Q: A tyrosine lies beside a patch of aliphatic side chains on the strands of our target, small ribosomal subunit protein bS6 from Campylobacterales. A helical minibinder of 72 residues is set against that face.

Target: MRHYEQIFVLKPTLSQEEIENRVEQIRSNIANNGGNVLAYQEMGFRKLAYKVQNHKRGYYGVFYFTIEPSAIFELERLLRISEDVIKFLTVKYITKKDIKSFQNMVNKANGKEVSDEHKEVSVSTDTAEETVSQHENSENQ

Starting binder: GREELEALIERARRYVPAEDVRSIRRGAYAVLRGEMSVKALGFMVAQSTKLPPAELDELIRILRRLRREQDQ

Predicted complex (target, then binder):
């Protein structure tokens, strides 16, 4: 079992429900291949400097998980054949320092959510100053 | 430490539009807060901006150093 971070980019044309369904599909693929998902971090919509599949924007998300290294090939294959995934990157964490940093990110993604950092997907354009009052609204669930 | 980061972010104005500079700054500070890995930021900057590879490499180097200093 090794520690992995997987960043993926989805088509900007997906509805919120479709995004949620695709994210759950990726989570299930990790679990079905013997992995253990430790955290998920949504990063939102961002422009693409180079058009990818004729899209100027993409929706970014990140999974943190453990899995046997031999299963990574299949996870990447599943991402490549998914029509809604336009790019991805898999990062392996090996050294004790890297794993400590990895665990801190996992803890932050999970632990701060007892509270109100649970932001639903929000449209974020690079034009916003976003004053963002994060403390107020995310807790509606 | 952060002086070097800010100098690089300011230098980025020579290569990318202001909106990209703001995005890079936001991402860099998200890394310092532990909300994003340096590698995730590097991937996003490479996909979302035309920042030259050498500048991106330097950004990554600076951020790794600053993160190490925060971990003690």
């Amino acid at each position: 079992m090794r520690h992995y971070e997987q960043i993926f980019v989805l088509k900007p044309t997906l509805s919120q429900e479709e995004i949620e369904n695709r994210v759950e599909q990726i989570r299930s693929n990790i679990a079905n291949n013997g992995g253990n998902v430790l955290a998920y971090q949504e990063m939102g919509f961002r422009k693409l400097a180079y058009k990818v599949q004729n899209h100027k924007r993409g929706y970014y998300g990140v999974f943190y998980f453990t899995i046997e290294p031999s299963a990574i090939f299949e996870l990447e294959r599943l991402l490549r054949i998914s029509e809604d995934v336009i790019k991805f990157l898999t990062v392996k964490y090996i050294t004790k320092k890297d794993i400590k940093s990895f665990q801190n990110m996992v803890n932050k993604a999970n632990g701060k959510e007892v509270s109100d950092e649970h932001k639903e997907v929000s449209v974020s354009t690079d034009t916003a100053e976003e004053t963002v009052s994060q403390h107020e609204n995310s807790e509606n669930q | 430490g952060r002086e070097e980061l800010e100098a690089l972010i300011e230098r980025a104005r020579r290569y990318v539009p202001a909106e990209d500079v703001r995005s890079i700054r936001r991402g860099a500070y998200a890394v310092l807060r532990g909300e994003m890995s340096v590698k995730a930021l590097g991937f996003m900057v490479a996909q979302s901006t035309k920042l030259p590879p050498a500048e991106l490499d330097e950004l990554i180097r600076i951020l790794r150093r600053l993160r190490r200093e925060q971990d003690q």

What kind of evidence do we have?

A: Every structure and binding outcome here is inferred by computation, with nothing measured.

Q: Start with p.Ser48Glu. Binder Ser48, in helix 3, hydrogen-bonds to the backbone of target Lys47. Is this variant predicted to bind worse?

A: No, about equally. The binder shifts and Glu48 forms a salt bridge with target Arg46, perhaps trading one polar contact for another. The starting design stays.

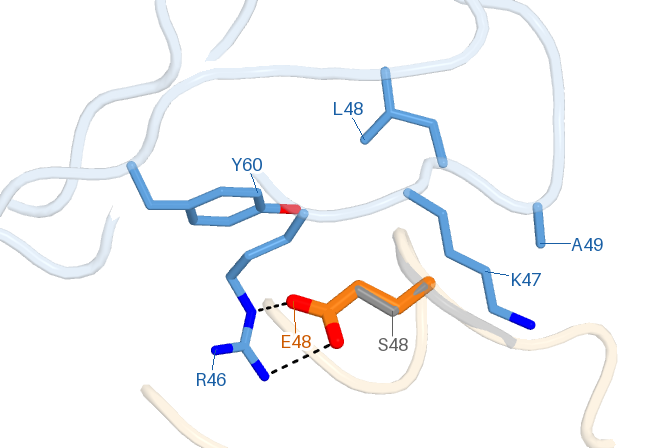
The p.Ser48Glu edit overlaid near target Arg46, Lys47 and Tyr60, with the old side chain gray, the new one orange and target residues blue. Dashes in these pictures mark polar contacts in a single prediction; the text goes by what most predictions agree on, which may be fewer bonds.

Q: In p.Arg22Tyr + p.Lys50Tyr, binder Arg22 in helix 2 has no steady contact, while loop residue Lys50 rests on target Ala49 and Tyr50. True or false: this variant is expected to outperform the start.

A: False, the two would tie. Binder Tyr22 also finds no lasting partner, and binder Tyr50 rests on target Ala49 and hydrogen-bonds to its backbone, apparently an even exchange.

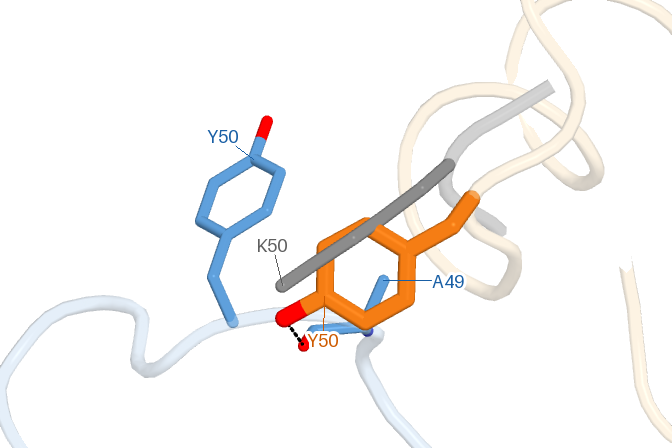
The p.Lys50Tyr edit beside target Ala49 and Tyr50.

Q: Helix 3 carries p.Phe43Tyr + p.Gln47Leu. Binder Phe43 nestles among target Ile7, Val9, Tyr60, Lys87, Phe88 and Leu89. Binder Gln47 touches target Lys87 and shares a backbone hydrogen bond with target Ala49. How's predicted binding affected?

A: Very negatively, with no reliable placement of the binder. Burying a hydroxyl in that greasy patch may be costly, though this variant cannot separate the edits.

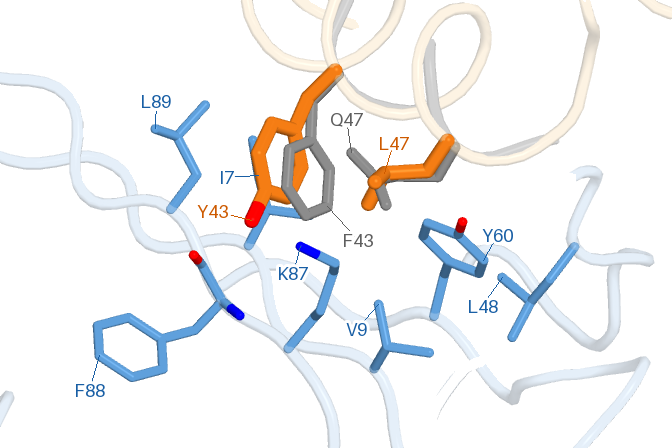
The p.Phe43Tyr + p.Gln47Leu edits on the earlier pose, near target Ile7, Val9, Tyr60 and Lys87.

Q: For p.Lys39Glu + p.Ala40Arg, also in helix 3, binder Lys39 leans on target Val91 and binder Ala40 on target Ile7. Is this variant expected to bind worse?

A: No, better, and it becomes the best design so far. Binder Glu39 still meets target Val91. Binder Arg40 keeps target Ile7, adding a salt bridge to target Glu5 and hydrogen bonds to target Gln41 and Tyr64. As the binder shifts, its Arg67 reaches target Lys97 and its Ser37 loosens from target Glu5 and Met105. The Arg40 network plausibly helps, but neither edit is tested alone.

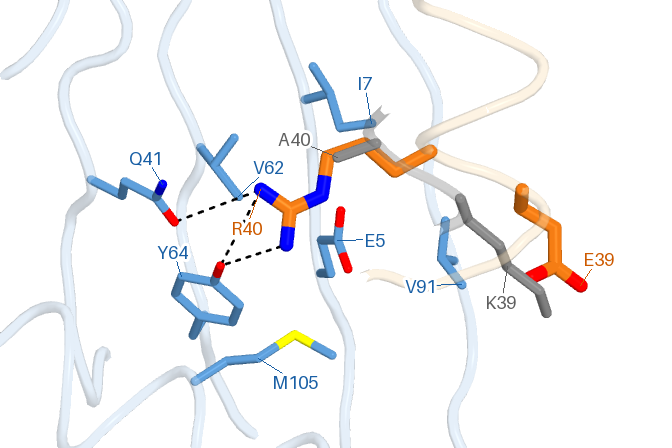
The p.Lys39Glu + p.Ala40Arg edits with target Glu5, Ile7, Gln41, Tyr64 and Val91.

Q: Take p.Phe43Gln + p.Arg67Ala. Binder Phe43 fills the hydrophobic patch, and Arg67, in helix 4, contacts target Lys97 and pairs with target Asp98. True or false: this variant is predicted to beat the best design so far.

A: False, it would fall far behind, without a dependable bound arrangement. Losing the ring, the salt bridge or both could be responsible.

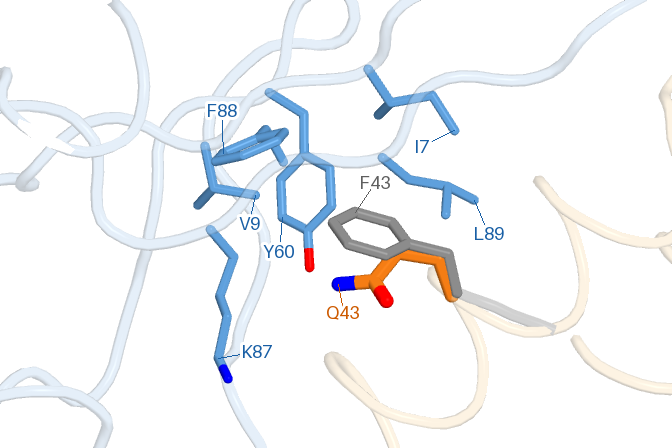
The p.Phe43Gln edit on the earlier pose, near target Ile7, Val9, Phe88 and Leu89.

Q: Binder Ser48 still hydrogen-bonds to the backbone of target Lys47. How's modelled binding affected by p.Ser48Pro?

A: Negatively, by a wide margin. The binder moves and Pro48 holds no stable contact. Proline lacks both the hydroxyl and a backbone amide hydrogen, so it may also distort helix 3.

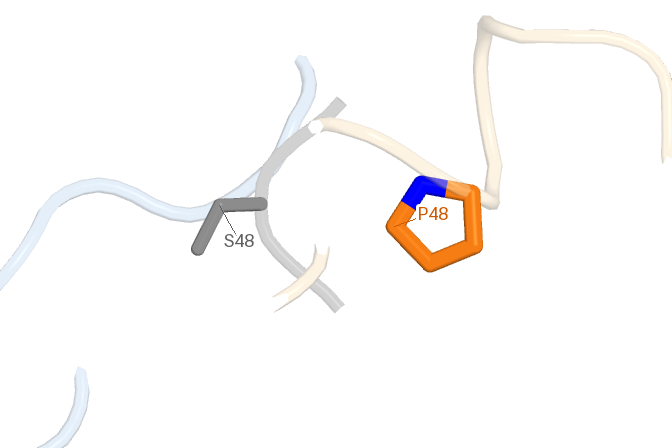
The p.Ser48Pro edit, with the old binder overlaid on the new pose.

Q: With p.Arg40Lys, we replace the arginine touching target Glu5, Ile7, Gln41 and Tyr64. Is this variant predicted to bind worse?

A: Yes, far worse. Binder Lys40 keeps target Ile7 and the salt bridge to target Glu5, but both hydrogen bonds vanish, and binder Arg67 no longer lies against target Lys97. Charge alone seems insufficient, probably because arginine's broad guanidinium group can serve several partners at once.

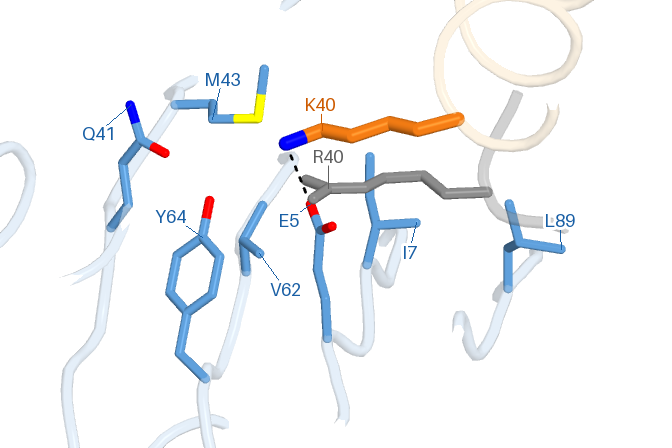
The p.Arg40Lys edit with target Glu5, Ile7, Gln41 and Tyr64.

Q: In p.Gln47Trp, the old glutamine touches target Lys87 and bonds through its backbone to target Ala49. True or false: this variant is expected to outperform the best design so far.

A: False, they would tie. Binder Trp47 keeps both contacts and adds target Val52, but binder Arg67 loses its salt bridge to target Asp98. Gains and losses may cancel.

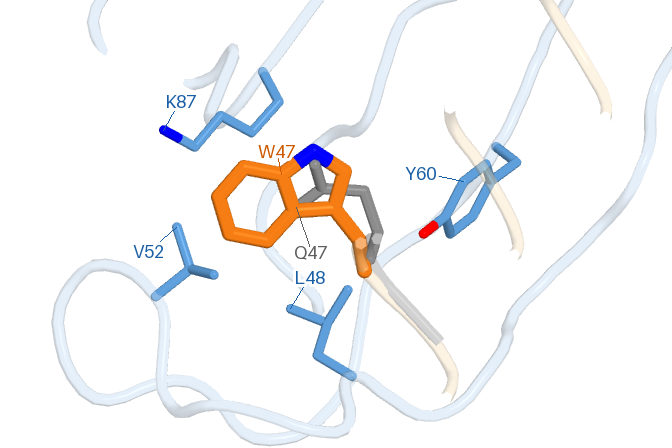
The p.Gln47Trp edit with target Leu48, Val52, Tyr60 and Lys87.

Q: How's predicted binding affected by p.Phe43Glu, which replaces the ring lying on target Ile7, Val9 and their neighbours?

A: Very negatively, and no trustworthy pose emerges. This single edit shows that the position matters, likely because a charged carboxylate gives up water for little return on a nonpolar surface.

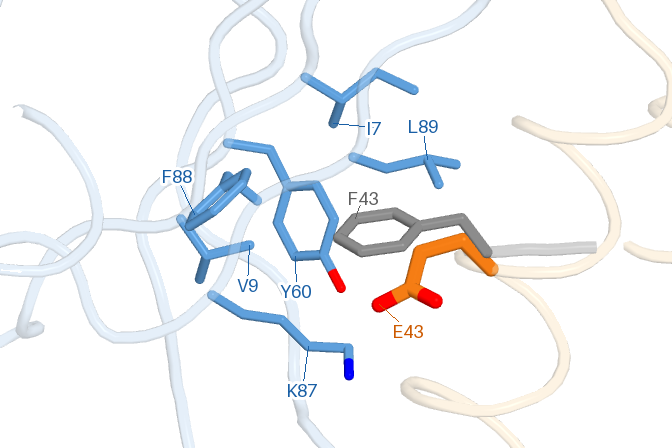
The p.Phe43Glu edit with target Ile7, Val9, Tyr60 and Leu89.

Q: For p.Lys50Arg + p.Asp71Leu, binder Lys50 rests on target Ala49 and Tyr50, and binder Asp71, in helix 4, forms a salt bridge with target Lys97. Is this variant expected to bind worse?

A: No, about equally, so neither edit is kept. Binder Arg50 hydrogen-bonds to the backbone of target Ala49, and binder Leu71 touches target Lys97 without the charge pairing. New contacts elsewhere, including binder Met44 against target Tyr60, may compensate.

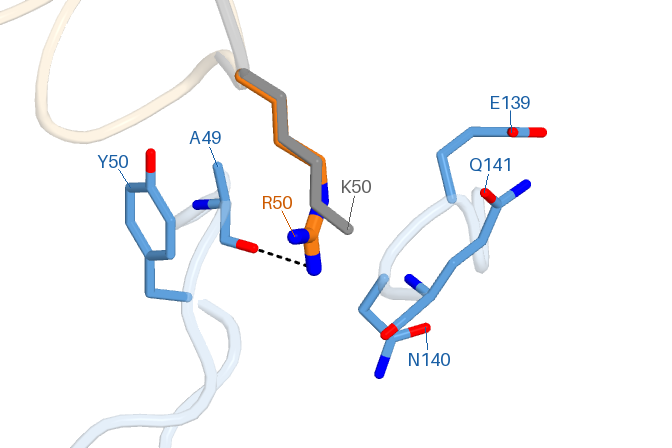
The p.Lys50Arg edit overlaid near target Ala49 and Tyr50.

Q: In p.Glu35Phe + p.Met44Trp, the binder's loop residue Glu35 grazes target Met105, and binder Met44, in helix 3, sits against target Met43 and Arg46. True or false: this variant is predicted to beat the best design so far.

A: False, it would do far worse, with no convincing placement. Tryptophan may be too bulky there, though the phenylalanine could also be responsible.

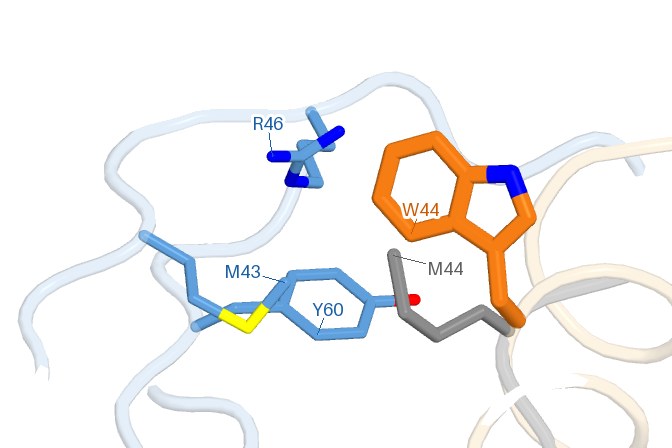
The p.Met44Trp edit on the earlier pose, near target Met43, Arg46 and Tyr60.

Q: Binder Gly34, in a loop, brushes target Ser101 and Met105, while binder Phe43 occupies the hydrophobic patch. How's computed binding affected by p.Gly34Ala + p.Phe43His?

A: Very negatively, and the binder's position becomes uncertain. Histidine is smaller and more polar than phenylalanine, and alanine might strain a glycine turn, so either could hurt.

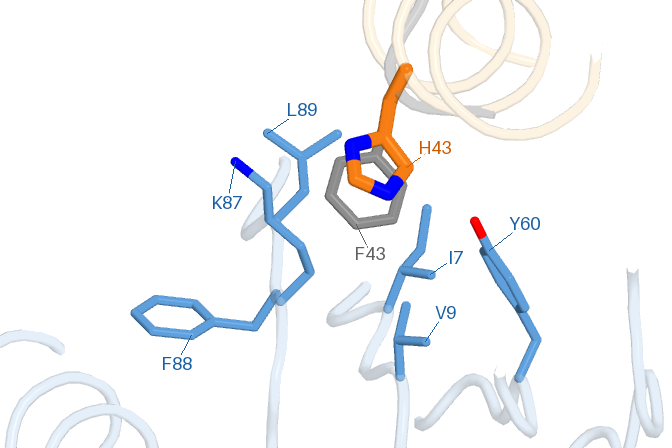
The p.Phe43His edit with target Ile7, Val9, Tyr60 and Phe88.

Q: Consider p.Ser37Ala. This loop serine only skims target Glu5, Val91, Tyr93 and Met105. Is the variant predicted to bind worse?

A: No, better, so the edit joins the best design so far. Binder Ala37 settles against target Tyr93, and the shift brings binder Met44 onto target Ile7. A methyl group probably suits this spot better than a hydroxyl without a firm partner.

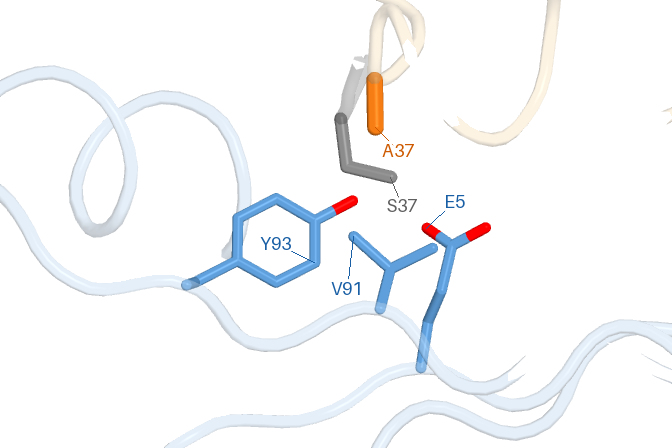
The p.Ser37Ala edit with target Glu5, Val91 and Tyr93.

Q: For p.Ser48Phe + p.Lys50Gln, binder Ser48 now just grazes target Lys47, Leu48 and Ala49, and binder Lys50 rests on target Ala49 and Tyr50. True or false: this variant is expected to outperform the best design so far.

A: False, it would badly underperform. Binder Phe48 meets target Arg46, Leu48 and Tyr60, and binder Gln50 retains target Tyr50. However, binder Ala37 leaves target Tyr93 and binder Met44 leaves target Arg46. The ring may pry the binder from its seat, though the edits are not separated.

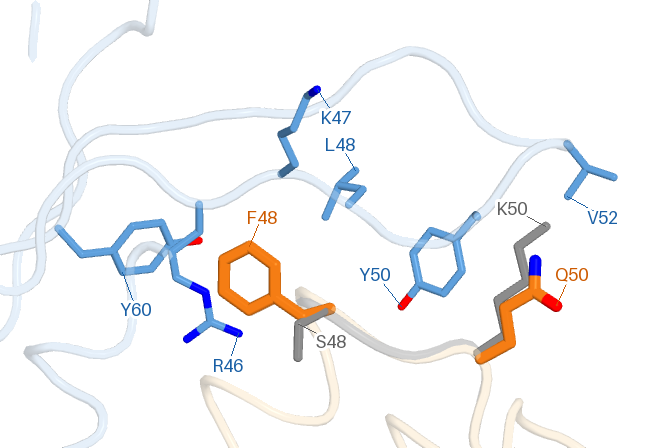
The p.Ser48Phe + p.Lys50Gln edits overlaid near target Arg46, Leu48, Tyr50 and Tyr60.

Q: Binder Gln47 contacts target Ala49 and Lys87, and binder Ser48 lightly touches target residues 47 to 49. How's predicted binding affected by p.Gln47Leu + p.Ser48Glu?

A: Positively, and both edits are carried forward. Binder Leu47 preserves the glutamine's contacts. Binder Glu48 forms a salt bridge with target Arg46 and a hydrogen bond with target Tyr60, which binder Phe43 releases. Glu48 alone only ties in the starting design, so the gain may depend on leucine or the edits already kept. Leucine's acceptability here also points to tyrosine as the likelier problem in p.Phe43Tyr + p.Gln47Leu.

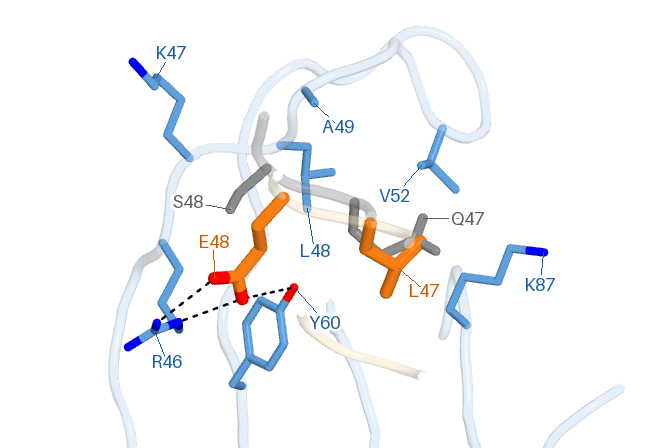
The p.Gln47Leu + p.Ser48Glu edits with target Arg46, Ala49, Tyr60 and Lys87.

Q: In p.Met44Ile, the old methionine lies against target Ile7, Met43 and Arg46. Is this variant expected to bind worse?

A: No, about equally, and methionine stays. Binder Ile44 only brushes those residues and target Tyr60. The contacts don't explain why looser packing costs so little.

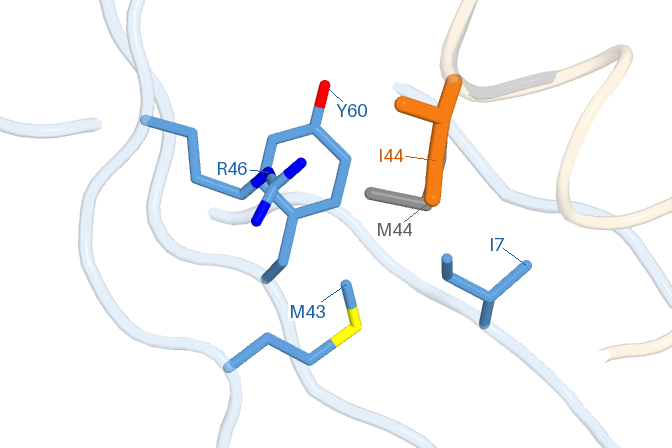
The p.Met44Ile edit with target Ile7, Met43, Arg46 and Tyr60.

Q: With p.Glu35Arg, we reverse the charge of the loop residue grazing target Met105. True or false: this variant is predicted to beat the best design so far.

A: False, they would tie, and glutamate stays. Binder Arg35 pairs with target Asp116 but approaches positively charged target Lys108, so attraction and repulsion may balance.

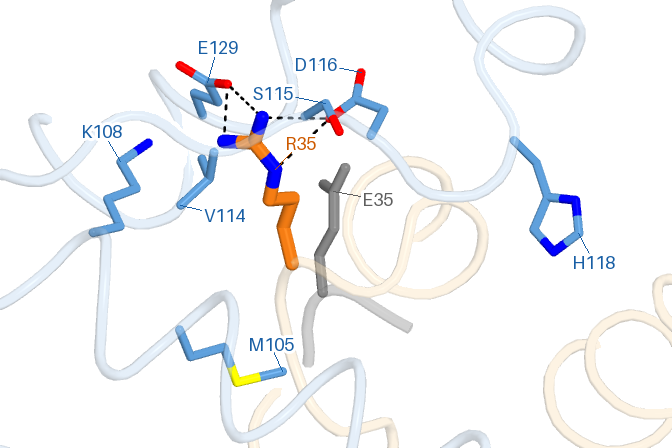
The p.Glu35Arg edit with target Met105, Lys108 and Asp116.

Q: Which design is best overall?

A: The one carrying p.Ser37Ala + p.Lys39Glu + p.Ala40Arg + p.Gln47Leu + p.Ser48Glu. It is predicted to bind far better than the start, with a confidently modelled interface.

Final binder: GREELEALIERARRYVPAEDVRSIRRGAYAVLRGEMAVERLGFMVALETKLPPAELDELIRILRRLRREQDQ

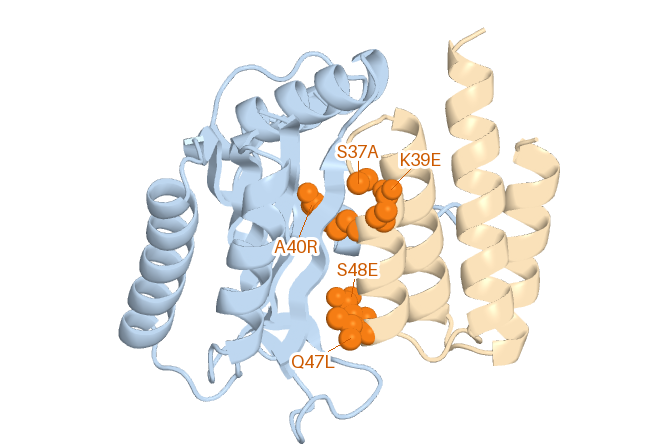
The whole final complex, with the target pale blue, the binder pale orange and side chains that differ from the start as orange spheres.

Q: So what does this target want from a binder?

A: The predictions favor a helix presenting two anchors. Binder Phe43 covers the hydrophobic patch around target Ile7, Val9, Phe88 and Leu89, while binder Arg40 links target Glu5, Gln41 and Tyr64. Around them, they favor a small nonpolar residue at binder position 37 against target Tyr93, and binder Leu47 together with Glu48, whose carboxylate reaches target Arg46 and Tyr60. Helix 4 adds contacts around target Lys97 and Asp98, and binder positions 35, 44, 50 and 71 tolerate some substitutions.

They argue against more polar side chains at binder position 43, lysine at 40 and proline at 48. Large aromatics at 44 and 48 are also suspect, though they appear only in paired edits. An added contact seems to offer little when it unseats those already in place.